# Shaping a nanobody against a host attachment protein

The target is a host attachment protein from a Pseudomonadota bacterium, possibly just one domain of it.

Target sequence: MKSPRTWIVIVDAHAARFFERLAPGSSVVERPELALTAPPRAPERGRAPRVQESVGPARHRIEARTPPRVAHERAFLEKVAQQLGSYAEADAFDQIIISAPARAAGLLKPALPRAVNAKLKDVWIKDLVHEGAPDIERRLNDR

The binder is a nanobody of 113 residues. Both chains are numbered sequentially, without an antibody numbering scheme.

Starting nanobody: QVQLQESGGGLVQPGGSLRLSCAASGTNLEESVVGWYRQAPGKERELVASIIIIALAKYAESVEGRFTISRDNVKNTLYLQMNSLKPEDTAMYYCRDFFTQSWGQGTQVTVSS

A model of the two together, with the target as the first chain:
Amino acid sequence: MKSPRTWIVIVDAHAARFFERLAPGSSVVERPELALTAPPRAPERGRAPRVQESVGPARHRIEARTPPRVAHERAFLEKVAQQLGSYAEADAFDQIIISAPARAAGLLKPALPRAVNAKLKDVWIKDLVHEGAPDIERRLNDR
Amino acid sequence: QVQLQESGGGLVQPGGSLRLSCAASGTNLEESVVGWYRQAPGKERELVASIIIIALAKYAESVEGRFTISRDNVKNTLYLQMNSLKPEDTAMYYCRDFFTQSWGQGTQVTVSS
């Protein structure tokens, strides 16, 4: 019986880093060639609306819209989800663990394709984007 | 428009070798996840080999050690070298680009004893 290959993908709103464990008990190795980085975002207006701007509908958005920063982050995380789907379908891994801080996880999880969810072992709601392979390995071993 | 064209199939005796090619246009295989599937009569299509990116390749257990997937980035062409062919390798072989979800038309491989 072939031991499962596990991917550990560390995601935040700006980057995704990929780690691989070939079998239970093996070392964790980073795969930097798989890394994803969000493209730069155009500057946004930073000024908050004023109270007296309630005159007429021309000054207010008719519907609630995702703020530009969040829309940009959602687009990146949807791309991450799509690429994870392609990797899952190509049998790149047998199991996947995804780490993301709460807001990024909230944007990423609904976008995950069925192929990814079928192999999803765990989701860590933590910001681990700066951790290295030894730290990731230690977390896997604490289970 | 993404187009994938397989070639190199044919009739071969058990123990023989074939090299399949998949020429791509409208997509850059170097920047994608690509692979080969096969479908024998009456069976579901199955993944045979894939290149996840640059240097990482995966194989089905049934073909490991006998088949080699490779990619020529200058020609934008995916290959499958099939050695030590067996009758159970008889199938229609398809190239796939996973990012664009594109398929080729397939090329028939028949291994007759």

The site centers on a helical stretch of the target carrying Q83, S86, Y87, E89 and A90, followed by loop residues D91 and A92. The target's K2, R5, W7, E20, R31, E33 and L34 complete the surface.

Every complex here is a model, and every binding outcome is a prediction drawn from it, not a measurement. Each variant is compared with the parent sequence, the best design up to that point.

## The target's helix and the loop beyond it

At the outset, the binder's CDR3 lies along the helix: F98 and F99 rest against it, and R96 forms a salt bridge with target E89. In CDR2, S50 hydrogen-bonds to the backbone of target A90, while I52 nestles against target W7, Y87 and A92.

What happens when the binder takes N28D, K58R and Q101E?

Result: Predicted affinity increases, and this variant becomes the parent sequence. Binder K58 lies against target D91, close to the like charge of target R5. Arginine keeps that awkward neighbor but now leans on it and hydrogen-bonds to the backbone of target D91 and A92, a job suited to its several hydrogen-bond donors. Binder I53 also gains contact with target E33. Positions 28 and 101 make no lasting contact before or after, so K58R is the likeliest contributor, though it is not tested alone.

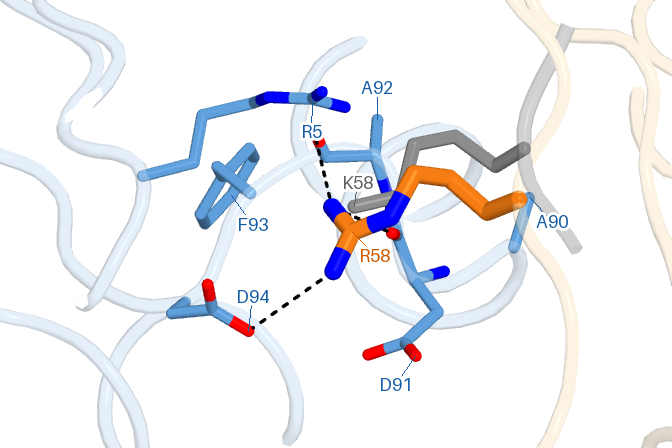
K58R near target R5, D91 and A92, with the old side chain in gray, the new one in orange and target residues in blue. Dashes in these pictures mark polar contacts in a single prediction; only those that persist from model to model count as bonds in the text.

How does the new parent respond to I53E, L56I and F98Y?

Result: The variant ranks worse. In the binder's CDR2, E53 keeps contact with target L34 and trades target E33 for a hydrogen bond to Y87, while position 56 shifts from grazing target W7 to grazing R31. In CDR3, Y98 still covers target E89 and A90 but loses both the packing and the backbone hydrogen bond that F98 makes with S86. That loss may outweigh the new bond.

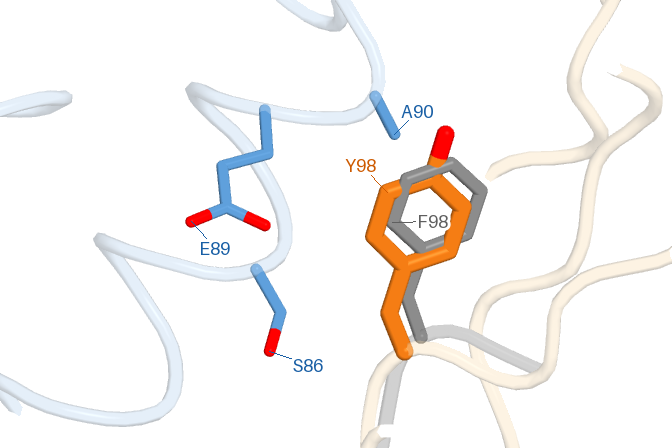
F98Y beside target S86, E89 and A90.

What about S50P, R96K and F98T?

Result: The variant scores far below the parent, and no reliable complex emerges, so any explanation rests on the old contacts. Proline lacks the hydroxyl of binder S50, lysine may not reproduce the salt bridge to target E89, and threonine offers the helix much less surface than phenylalanine.

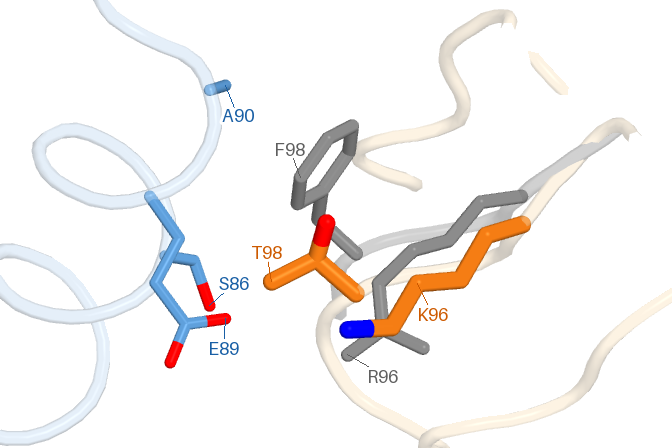
F98T and R96K, overlaid on the parent's pose, with target S86, E89 and A90.

## The surface around target Y87 and A92

Where do I52L, R58S and F99Y lead?

Result: Predicted affinity decreases sharply, and the binding pose is uncertain. In the parent, I52 fits among target W7, Y87, A90 and A92, and F99 lies on target Q83, S86 and Y87. Leucine moves the branch point and tyrosine adds a hydroxyl, either of which could disturb a close fit. Serine is probably too short for the backbone bonds that R58 makes.

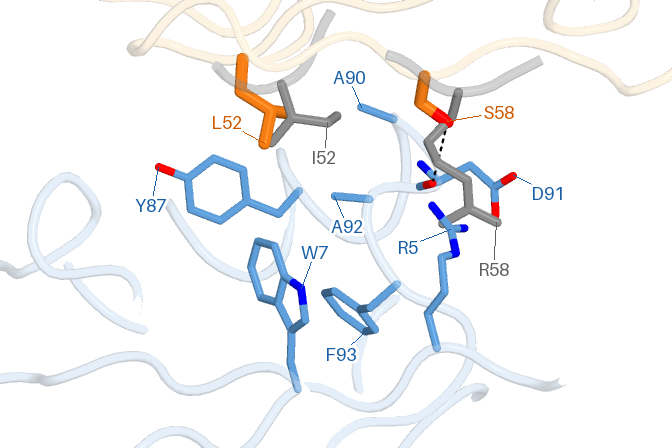
I52L and R58S among target R5, W7, Y87, D91 and A92.

How does a variant with S50N, I53L and F99I compare?

Result: It ranks far worse, with no dependable placement on the target. Asparagine may be too large where binder S50 meets target A90, and isoleucine lacks the flat ring that F99 lays against the helix. The part played by I53L, next to target E33 and L34, cannot be separated from these.

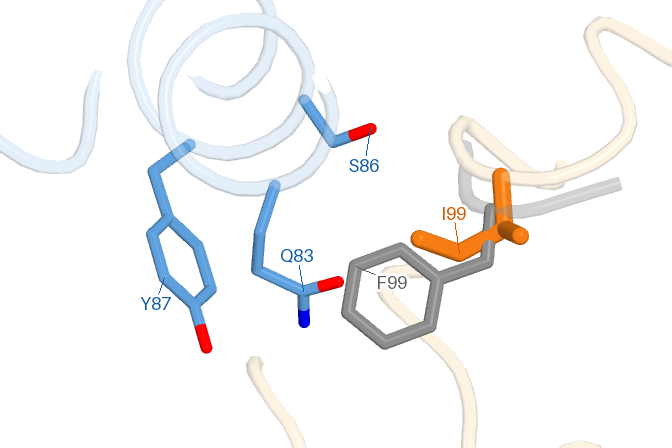
F99I beside target Q83, S86 and Y87.

Suppose I52L is combined with R58G and F99V?

Result: The combination is predicted to be very harmful, and the model settles on no clear pose. Glycine removes the whole side chain that reaches target D91 and A92, and valine would cover less of target Q83, S86 and Y87.

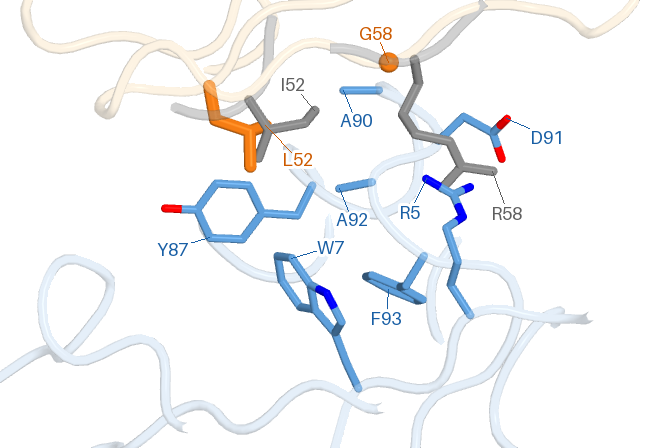
I52L and R58G near target W7, Y87, D91 and A92.

And if I52L comes with L56I and F98Y?

Result: This variant is predicted to bind far more weakly, without a trustworthy pose. The earlier variant with L56I and F98Y keeps a pose and falls less, carrying I53E instead of I52L. That suggests the shape of binder residue 52 matters, although the comparison does not isolate it.

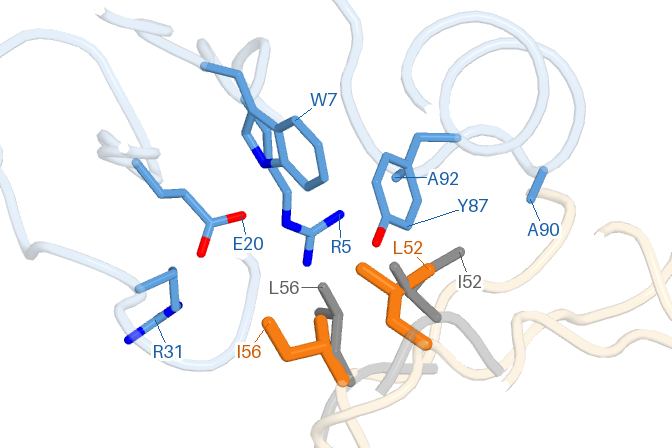
I52L and L56I with target W7, R31, Y87 and A92.

What follows from L56Y, R96V and F98W?

Result: The variant falls far below the parent, and its docking is unresolved. Valine cannot form the salt bridge to target E89. The larger rings may also crowd the site, at binder position 98 against the helix and at 56 near target W7.

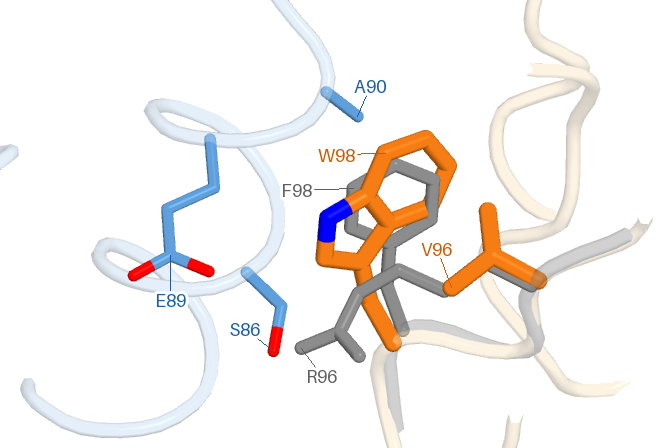
F98W and R96V beside target S86, E89 and A90.

How do I52D, L56R and R58K fare together?

Result: Predicted affinity drops steeply, and no convincing complex forms in the model. Aspartate would put a charge into the largely nonpolar patch around target W7 and Y87, where shedding water is costly. Arginine adds another charge near W7, and R58K restores the lysine that lacks the parent's backbone bonds.

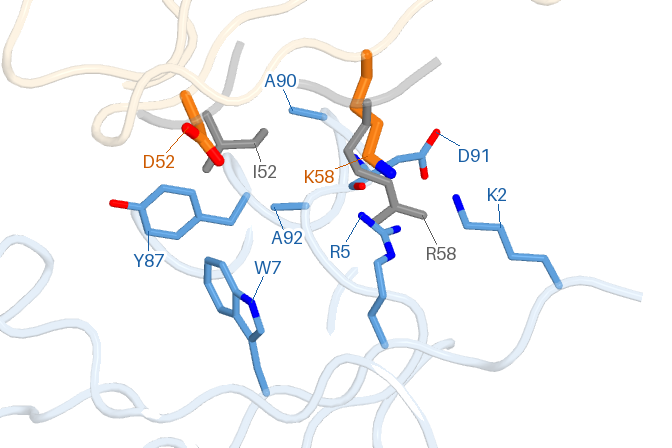
R58K and I52D near target R5, W7, Y87, D91 and A92.

## The CDR3 rings and position 58

What is the effect of I53L, F98Y and F99L?

Result: The variant ranks far worse, though its contacts can be read. Binder L53 keeps target L34 but not E33. Y98 again loses target S86, and L99 only brushes target Q83 and S86, no longer reaching Y87. A loosened hold on the helix at two adjacent positions is a plausible cause.

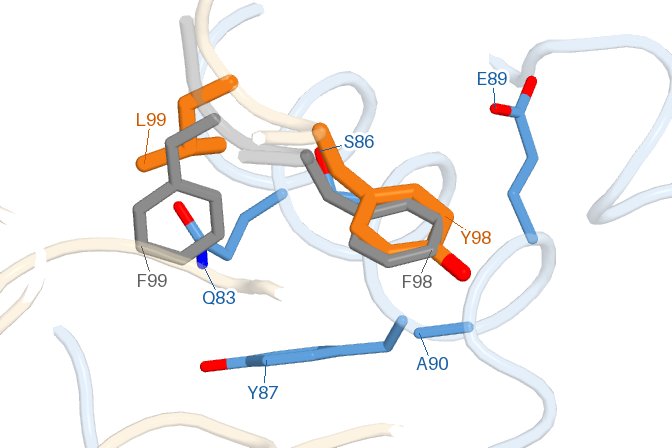
F98Y and F99L along target Q83, S86, Y87, E89 and A90.

What do S50G, R58M and F99G do?

Result: They are predicted to be strongly harmful as a set, leaving the pose in doubt. The glycines strip away side chains that meet target A90 and Y87 and may make the loops floppier. Methionine is long, but its side chain cannot donate hydrogen bonds as arginine does.

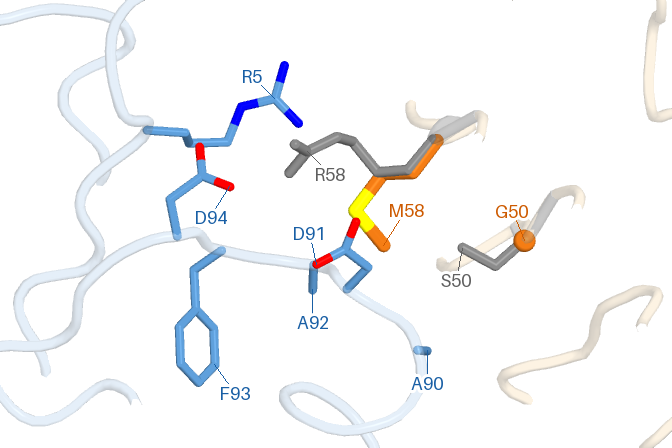
R58M and S50G, overlaid on the parent's pose, near target R5, A90, D91 and A92.

Where does a variant with I52A, R58F and F98Q stand?

Result: It scores far below the parent and cannot be placed with confidence. Alanine probably leaves a gap beside target Y87, phenylalanine supplies no donors for the target backbone, and glutamine replaces a nonpolar face on the helix with a polar chain.

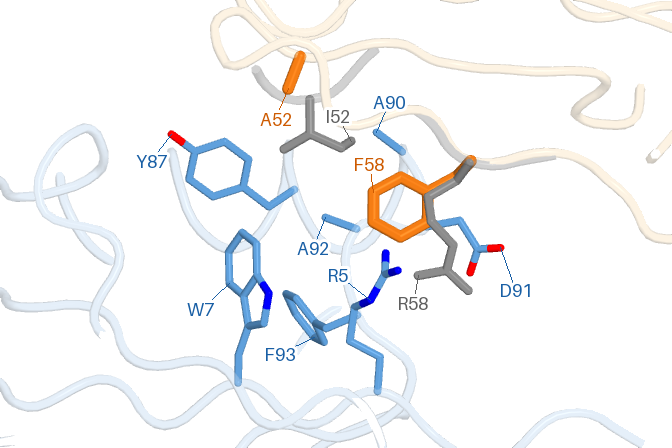
R58F and I52A, overlaid on the parent's pose, with target R5, W7, Y87 and A92.

What if the substitutions are I53Q, R58M and F98L?

Result: Binding is predicted to be much weaker, with no reliable pose. Binder positions 58 and 98 both receive nonpolar chains, suggesting that greasiness alone does not replace specific donors and shapes. Glutamine also makes the contact with target L34 more polar.

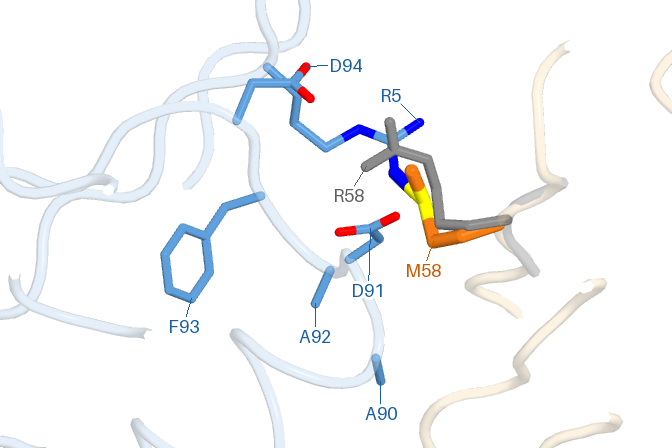
R58M near target R5, D91 and A92.

What comes of R58D, F98R and F99Y?

Result: The variant ranks far worse, and its orientation is uncertain. Aspartate removes the like-charge pairing with target R5, but it is short and could be repelled by target D91. Both of the binder's phenylalanines on the helix change too, so the charge reversal cannot be judged separately.

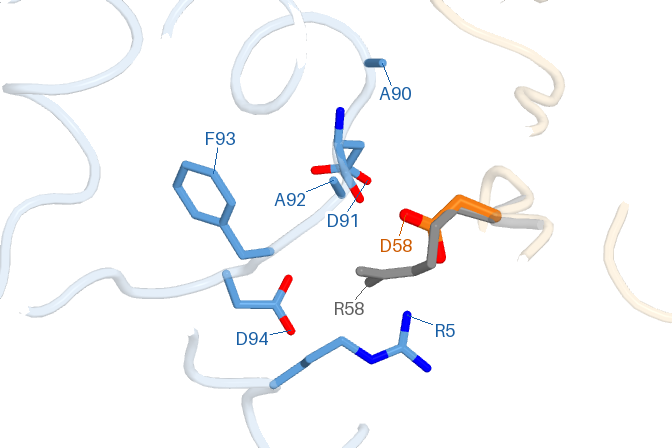
R58D, overlaid on the parent's pose, near target R5, D91 and A92.

## The CDR2 stretch facing target E33 and L34

How does the parent respond to I53L, I54R and L56I?

Result: The variant is predicted to bind more tightly and becomes the parent sequence. Binder L53 keeps target L34 and gives up E33, while I56 lightly touches target W7, R31, E33 and L34, where leucine grazes only W7. Position 54 has no lasting contact in either form, and binder I52 loses target A90. These contacts do not clearly explain the gain. Still, I53L and L56I both appear in lower-ranked variants, so those declines may owe more to the accompanying substitutions.

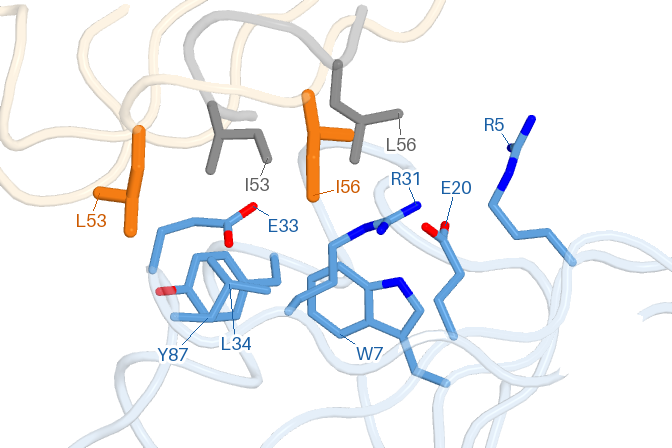
I53L and L56I with target W7, R31, E33 and L34.

What do A55S, T100S and E101G bring?

Result: They are predicted to be harmless but no help, so the parent stays. Binder position 55 loses a faint touch on target E33, and positions 100 and 101 have no steady partner either way. Elsewhere, binder I56 settles onto target L34, while framework E64 loses its salt bridge to target K2. These peripheral shifts may be minor or may cancel.

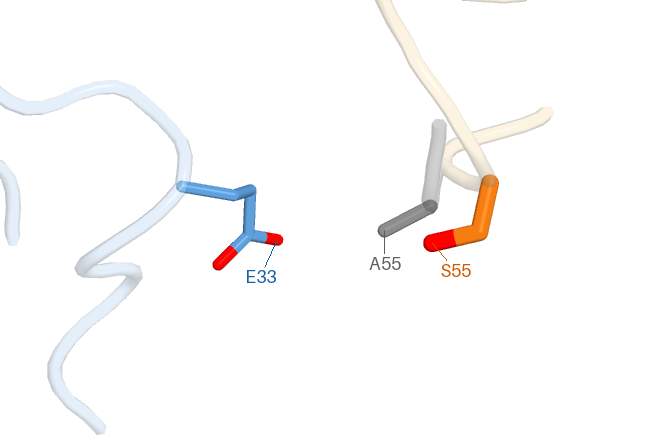
A55S beside target E33.

How does a variant with S50D, I56F and R58I rank?

Result: It scores far below the parent, with no credible pose. In this parent, R58 forms a salt bridge with target E20 and a hydrogen bond to the backbone of A92, and isoleucine can make neither. Aspartate at binder position 50 would press a charge against target A90, and phenylalanine may be too bulky at 56.

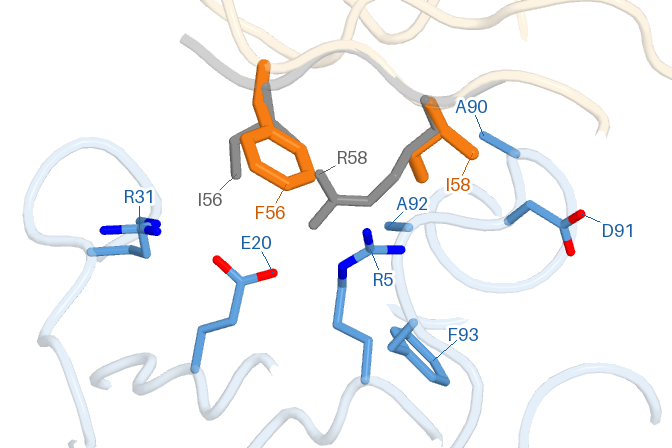
R58I and I56F, overlaid on the parent's pose, near target R5, E20, R31 and A92.

## The whole interface

The best design carries N28D, I53L, I54R, L56I, K58R and Q101E. It ranks far better than the starting nanobody, and its interface is modeled with confidence.

Final nanobody: QVQLQESGGGLVQPGGSLRLSCAASGTDLEESVVGWYRQAPGKERELVASIILRAIARYAESVEGRFTISRDNVKNTLYLQMNSLKPEDTAMYYCRDFFTESWGQGTQVTVSS

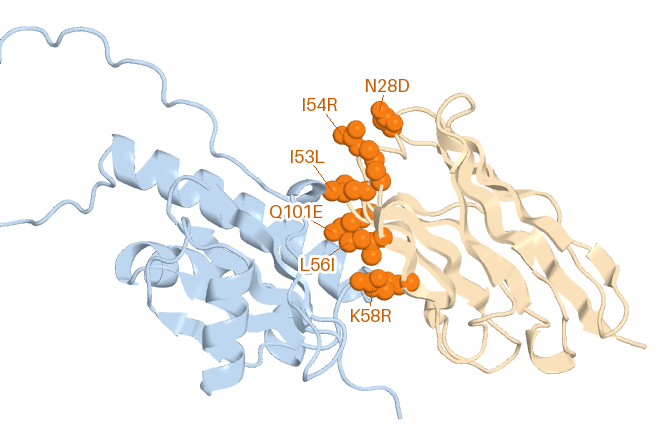
The final complex, with the target in pale blue, the binder in pale orange and side chains that differ from the start as orange spheres.

What does this target want from a binder? Because the substitutions come in groups, the preference at each position is an inference. Along the helix, the predictions favor phenylalanine at binder positions 98 and 99, with F98 keeping its backbone hydrogen bond to target S86, and arginine at 96 to pair with target E89. Binder V33 and L47, never varied, add nonpolar contact with target Y87 and with A90 and D91, respectively.

In CDR2, the predictions favor a small serine at 50 against target A90, isoleucine at 52 against target Y87 and A92, and arginine at 58 to reach target E20 and the A92 backbone despite nearby R5. Binder positions 53 and 56 accept either leucine or isoleucine, and positions outside the core, such as 54, 55, 100 and 101, appear more forgiving.

The changes to avoid are those that shrink or reshape the two CDR3 rings, put charge at 50 or 52, or remove either interface arginine. Every variant that replaces S50, I52, R58, R96, F98 or F99 is predicted to bind more weakly than its parent, even when the replacement looks conservative.